An N-terminal methionine was the most distinctive residue of this site, with its side chain lying between the antibody's heavy and light chains and its backbone hydrogen-bonded to light CDR3. It belonged to the target, a DUF3892 domain-containing protein from Blastochloris viridis.

The target sequence: MAEYQVTHIRLSNGTTHQHITQLAIGGQWYTRQQVVDFIRSGHSFYTQVYGGSKTYLKVVDATPPYVQTFANNTPTDNLLSLPKAA

The starting antibody Fv: VH: EVQLLESGGGLEQPGGSLRLSCVVSGFSLSDYDVNWVRQAPGKGLEWVAIIFLINGAKYHADSVKGRFTISRDDSKNTLFLQMNNLRAEDTAVYYCTTRPVKHSSYRRVFWGQGTLVTVSS VL: DIVMTQSPLSLPVSPGEPASISCRSTQSLQNPFHNLLDWYLQKPGQSPQLLIYLASNRASGVPDRFSGSGSGTYFTLKISRVEAEDFGVYYCVQIKEPPYTFGQGTKLEIK

Every structure and change in binding described here was a computational prediction, not an experimental observation. Numbering runs sequentially along each chain, with antibody residues marked heavy or light and unmarked residues belonging to the target.

In the starting model, heavy CDR2 covered an aromatic patch formed by Y4, Y30, F38, H43 and F45. Heavy CDR3 lay beside the helix ending at S41, while light CDR1 reached across G42 to the strand carrying Y56 and K58. Each mutant was made from the incumbent, the best design so far, and judged against it.

The first mutation was heavy I54L. The isoleucine sat in the middle of the aromatic patch, touching Y4, Y30, F38, H43 and F45. The mutant was a poorer predicted binder and was dropped. It could not be placed confidently on the target, so its contacts were unknown. Since the two residues are isomers, the position probably depended on shape as well as hydrophobicity.

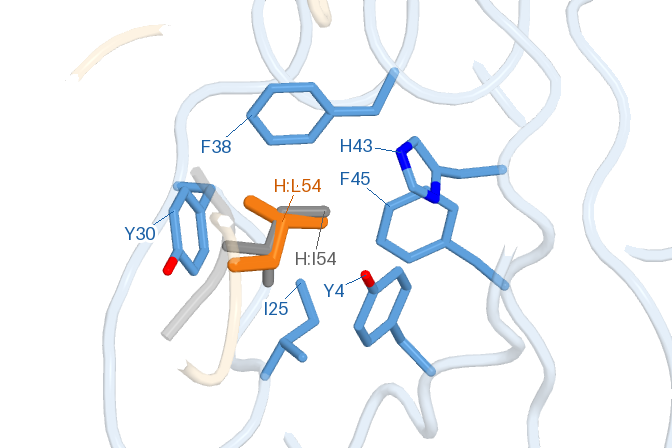
Heavy I54L is shown among Y4, Y30, F38, H43 and F45, with the old side chain gray, the new one orange and target residues blue. These views use one predicted model apiece and draw its polar contacts as dashes; the text counts only contacts that most of the models share.

Next door, heavy N55S shortened an asparagine joined to Y30 by a backbone hydrogen bond. Predicted binding was weaker, and the starting design stayed. No reliable pose emerged here either. Asparagine readily adopts unusual turn conformations, so it may have helped shape the loop tip.

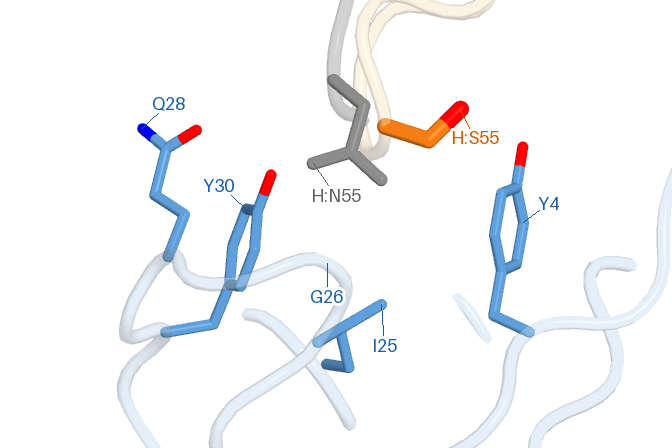
Heavy N55S is shown near Y4, I25, G26, Q28 and Y30.

Heavy D33Y put an aromatic ring in place of the CDR1 aspartate that hydrogen-bonded to H43. By the model, this mutant was less likely to bind, and it was set aside. Its pose was uncertain, but a tyrosine would plausibly be too long to reproduce the carboxylate's bond to the histidine.

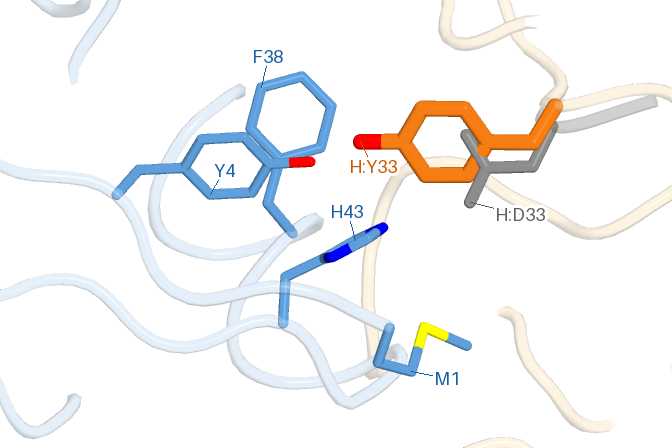
Heavy D33Y is laid onto the earlier design's pose, beside M1, Y4, F38 and H43.

Light F33D replaced a CDR1 phenylalanine that rested on Y56, L57 and K58. Predicted binding was stronger, and the mutant became the incumbent. The aspartate lay against K58 and formed a salt bridge with it, while light N31 traded its bond to the G42 backbone for hydrogen bonds with E3 and S44. A smaller side chain may have let the loop settle better along the strand; how much the charge itself added was not separable from that shift.

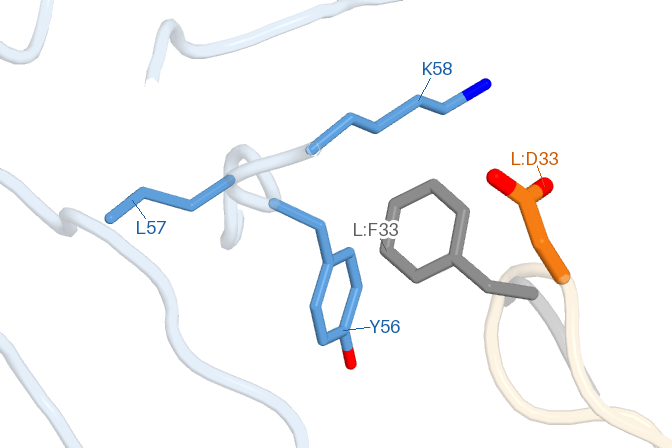
Light F33D is shown against Y56, L57 and K58.

Heavy L53V, heavy R107L and light H34N came together. Neither heavy residue had a persistent target contact in the incumbent, whereas light H34 hydrogen-bonded to the I39 backbone and leaned on R40 and G42. The combination was a better predicted binder, and all three mutations were carried forward. Heavy V53 met F38, light N34 kept the bond to I39, and heavy L107 stayed clear of the target. The valine's hydrophobic contact could have helped, as could removing a positive charge, but no one mutation could be credited.

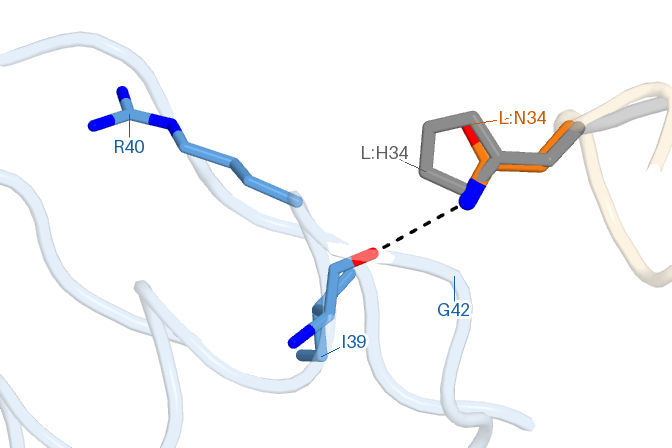
Light H34N is shown beside I39, R40 and G42.

Heavy I54F offered the aromatic patch a ring in place of the isoleucine, which at this stage touched Y4, F38, H43 and F45. Predicted binding weakened, so the isoleucine remained. The phenylalanine reached Y4, Y30, F38 and F45 but not H43. Taken with the leucine result, this suggested that the patch preferred a compact, beta-branched side chain.

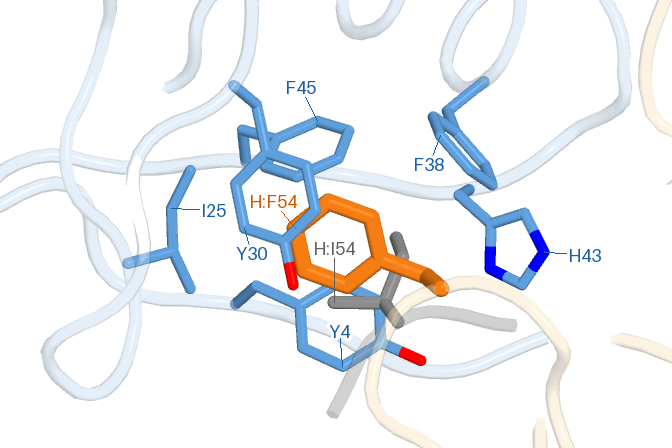
Heavy I54F is shown among Y4, Y30, F38, H43 and F45.

Another mutant combined heavy P100E, heavy S105P and light L36V. Heavy P100 only grazed S41, heavy S105 had no lasting contact, and light L36 sat against M1 and G42. Predicted binding was essentially unchanged, and the incumbent stood. The valine kept the leucine's partners, and the glutamate still grazed S41. Heavy L107 gained contact with S41, while light N31 swung from E3 and S44 back to G42. A smaller aliphatic residue seemed acceptable at light 36, although opposing effects might have cancelled.

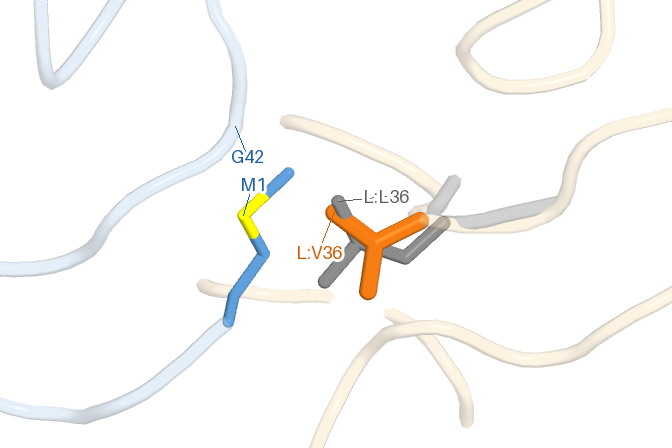
Light L36V is shown with M1 and G42.

Heavy R99V changed a CDR3 arginine that lay along M1 and hydrogen-bonded to the S41 backbone. The result was a poorer predicted binder and was not kept. The valine made no sustained contact with the target. Arginine probably suited this spot because its long stem could cover the methionine while its head reached the end of the helix, where backbone carbonyls tend to be free.

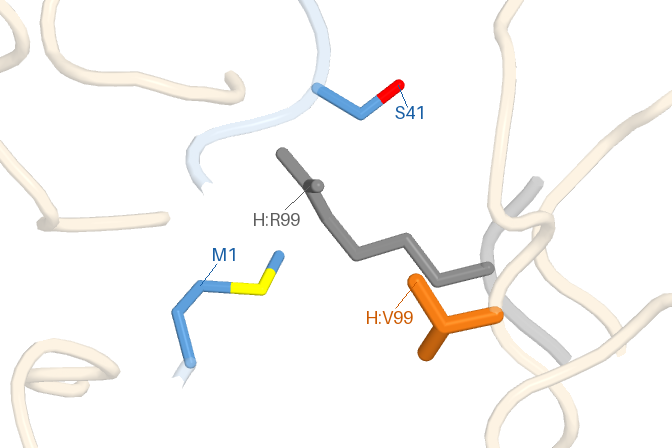
Heavy R99V is shown with M1 and S41.

Heavy P100G exchanged the adjacent proline, which just brushed S41, for glycine. The model made this mutant more likely to bind, and it took over as incumbent. The glycine was no more engaged than the proline, but heavy L107 now rested on S41. Releasing the proline's backbone constraint may have let heavy CDR3 fit the helix more comfortably.

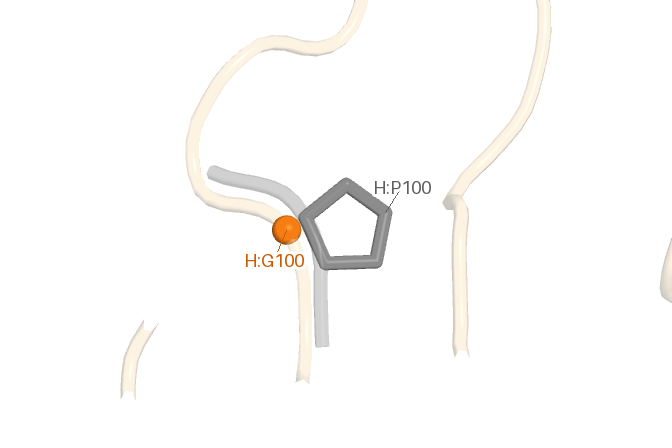
Heavy P100G is shown with no target residue near enough to draw.

Further along that loop, heavy Y106E replaced a tyrosine with no stable target contact. Predicted binding strengthened, and the glutamate was retained. It made no stable contact either, but the loop shifted: heavy V101 left F38 for D37 and R40, and heavy H103 came against Q33. Heavy F52 lost a contact with A2, and light D33 drew back from K58 while keeping the salt bridge. The benefit was presumably indirect, through the conformation or net charge of this rather basic loop.

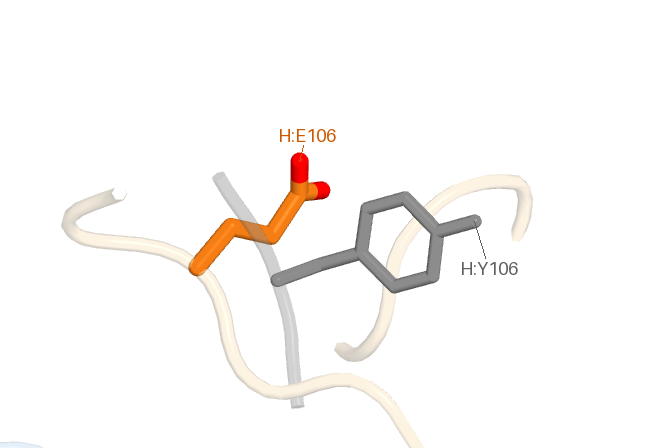
Heavy Y106E is shown with no target residue within drawing range.

Heavy V53W greatly enlarged the valine that touched F38. This mutant was less likely to bind, by the model, and the valine stayed. The tryptophan reached Q34 as well as F38, but heavy I54 lost H43 and heavy N55 lost a hydrogen bond to Y30. The indole appeared to gain its extra surface by displacing its neighbours.

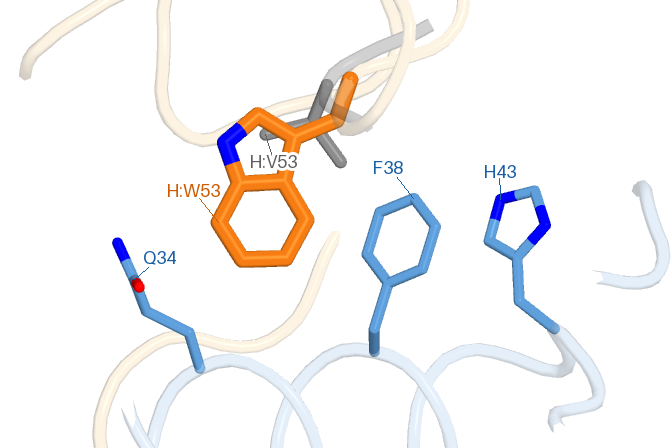
Heavy V53W is shown beside Q34, F38 and H43.

Heavy D33R, heavy F52A and light D33N were then made together. Heavy D33 had hydrogen-bonded to H43, heavy F52 had covered M1 and H43, and light D33 had paired with K58. Predicted binding was weaker, and none was adopted. The arginine only skimmed M1, the alanine lost hold of the target, and the asparagine made glancing contacts around I39, H43, S44, L57 and K58. Despite new bonds to the backbones of M1 and G42, heavy R99 came off M1 and hydrogen bonds to Y30 and E3 disappeared. Stripping partners from H43 and M1 was a likely cause, though the blame could not be apportioned.

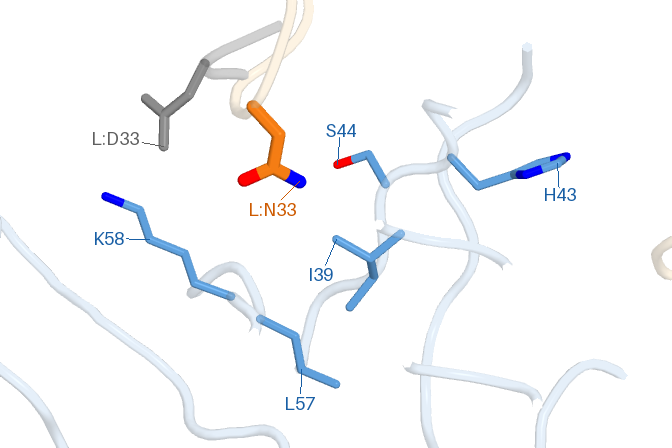
Light D33N is shown with I39, H43, S44, L57 and K58.

Light N31T altered an asparagine that lay against E3, hydrogen-bonded to it and shared a backbone hydrogen bond with S44. The mutant was about as likely to bind, by the model, and the incumbent was kept. The threonine managed only a faint contact with S44. Those bonds perhaps contributed little net energy, as is common where water can substitute.

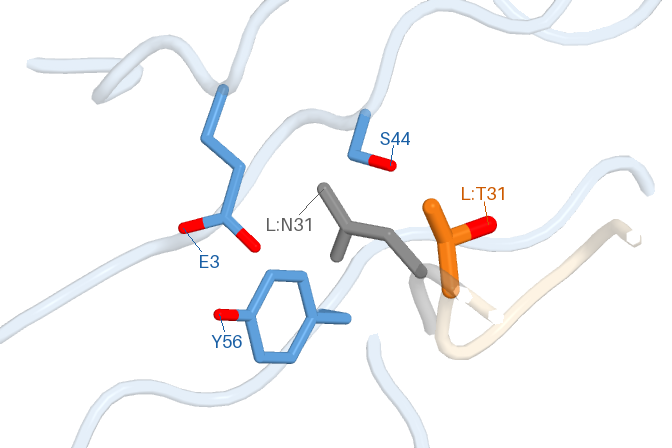
Light N31T is shown near E3, S44 and Y56.

Light L36W substituted tryptophan for the leucine against M1 and G42. It was a far poorer predicted binder and was discarded. The tryptophan touched the same residues, but heavy R99 lost M1, and light N31 moved toward M1 at the expense of contacts with E3 and S44. Given that valine had seemed tolerable, the likeliest explanation was crowding around the methionine.

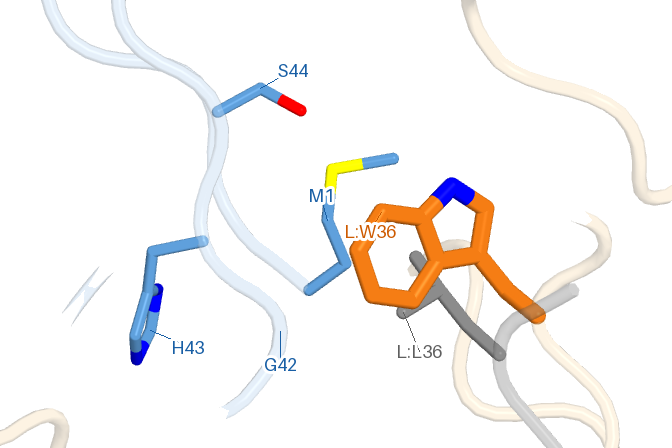
Light L36W is shown with M1, G42, H43 and S44.

Heavy I54A, heavy S105A and light Y100G shortened three side chains at once. Heavy I54 filled the aromatic patch, heavy S105 brushed R40, and light Y100 hydrogen-bonded to the M1 backbone. Predicted binding was weaker, leaving the incumbent in place. Heavy A54 still touched Y4, Y30 and F38 and gained a backbone hydrogen bond with Y4, but fell short of H43 and F45. Heavy A105 still brushed R40, light G100 made no lasting contact, and heavy R99 slipped off M1. An underfilled patch, a looser hold on the N-terminus, or both could have been responsible.

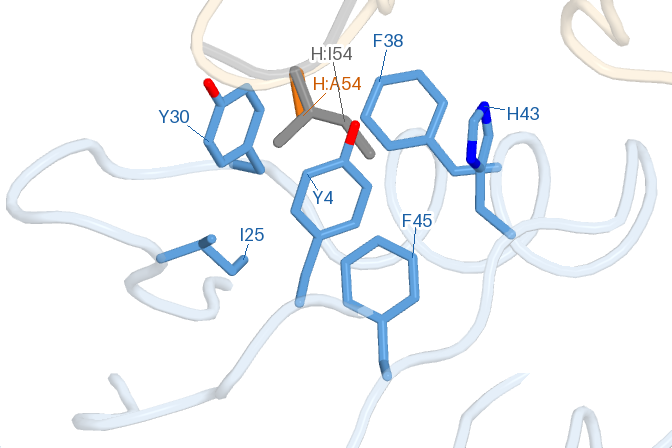
Heavy I54A is shown among Y4, Y30, F38, H43 and F45.

In light CDR2, light L54F enlarged a leucine resting on G42. Predicted binding held level, and the leucine was kept. The ring touched S41 as well as G42, but light L36 lost G42 and light N31 lost its bond with S44. The gains and losses may simply have balanced.

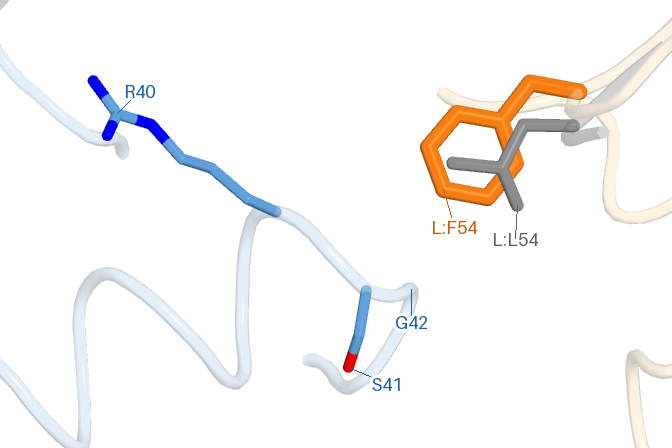
Light L54F is shown beside R40, S41 and G42.

Heavy G100E and heavy K102S were combined with light Y100F. The glycine and lysine had only marginal contacts, with S41 and D37 respectively, while the tyrosine bonded to the M1 backbone. By the model, this mutant was much less likely to bind, and it was rejected. Both new heavy residues stayed marginal, and the phenylalanine touched M1 without a hydrogen bond. Some contacts appeared elsewhere, but heavy V53 lost F38, heavy N55 a bond to Y30, and heavy R99 its contact with M1. The missing hydroxyl and the loss of glycine's flexibility were both plausible causes, and neither was tested alone.

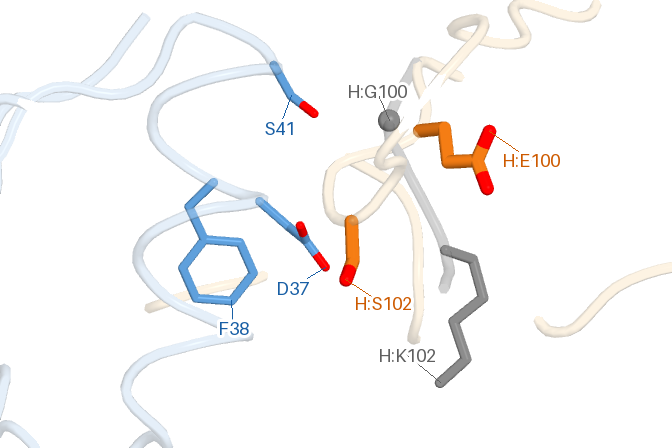
Heavy K102S and heavy G100E are shown near D37, F38 and S41, with the old binder laid onto the new pose.

Light D33L swapped the aspartate paired with K58 for an uncharged residue of similar shape. The mutant was a comparable predicted binder and did not displace the incumbent. The leucine lay against K58, and light N31 left E3 and S44 for the G42 backbone. The salt bridge therefore looked replaceable, perhaps because lysine offers a hydrocarbon stem as well as a charge.

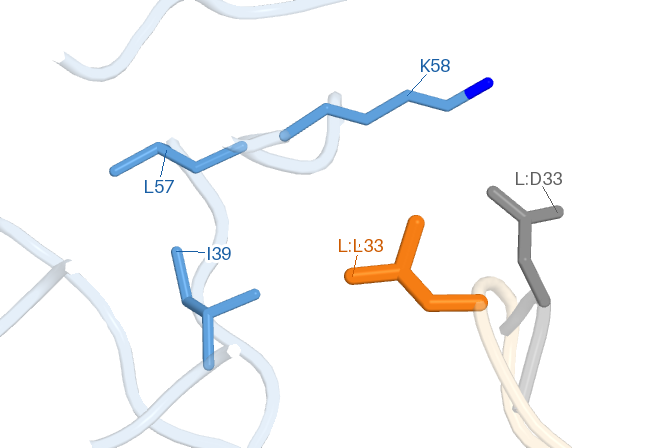
Light D33L is shown with I39, L57 and K58.

The best design overall carried heavy L53V, heavy P100G, heavy Y106E, heavy R107L, light F33D and light H34N. It was a far better predicted binder than the start, with a confidently modelled interface in which heavy CDR3 ran along the helix from Q33 to S41.

Its sequence: VH: EVQLLESGGGLEQPGGSLRLSCVVSGFSLSDYDVNWVRQAPGKGLEWVAIIFVINGAKYHADSVKGRFTISRDDSKNTLFLQMNNLRAEDTAVYYCTTRGVKHSSELRVFWGQGTLVTVSS VL: DIVMTQSPLSLPVSPGEPASISCRSTQSLQNPDNNLLDWYLQKPGQSPQLLIYLASNRASGVPDRFSGSGSGTYFTLKISRVEAEDFGVYYCVQIKEPPYTFGQGTKLEIK

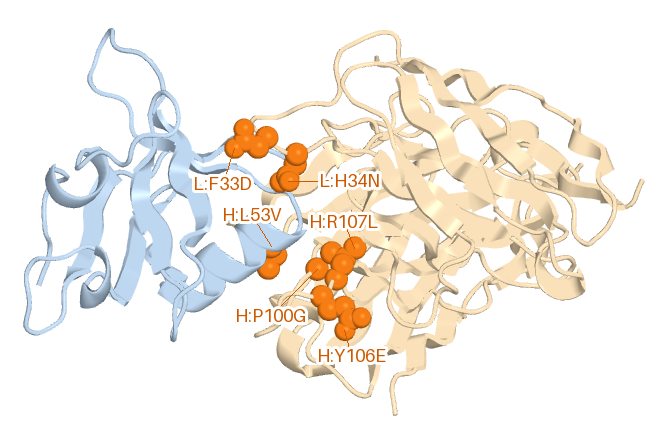
The whole final complex is shown with the target pale blue, the binder pale orange and side chains that differ from the start as orange spheres.

The predictions favored a binder that enclosed M1 and fitted the aromatic patch closely. Around M1, that meant a long arginine at heavy 99 that also reached the S41 backbone, and a modest aliphatic residue at light 36. The backbone of light I95, the ring of heavy F52 and the hydroxyl of light Y100 completed the enclosure, although the first was never mutated and the others only in combinations. At the patch, the model preferred isoleucine at heavy 54, flanked by a small hydrophobic residue at heavy 53 and asparagine at heavy 55, with aspartate at heavy 33 for H43.

The predicted gains came from around that core: aspartate or leucine at light 33 facing K58, and glycine at heavy 100 and glutamate at heavy 106, which probably helped heavy CDR3 follow the helix. Light 31 and light 54 tolerated the substitutions tried. The things to avoid were large rings at heavy 33, heavy 53, heavy 54 and especially light 36, and shortening the side chains that held M1 and H43.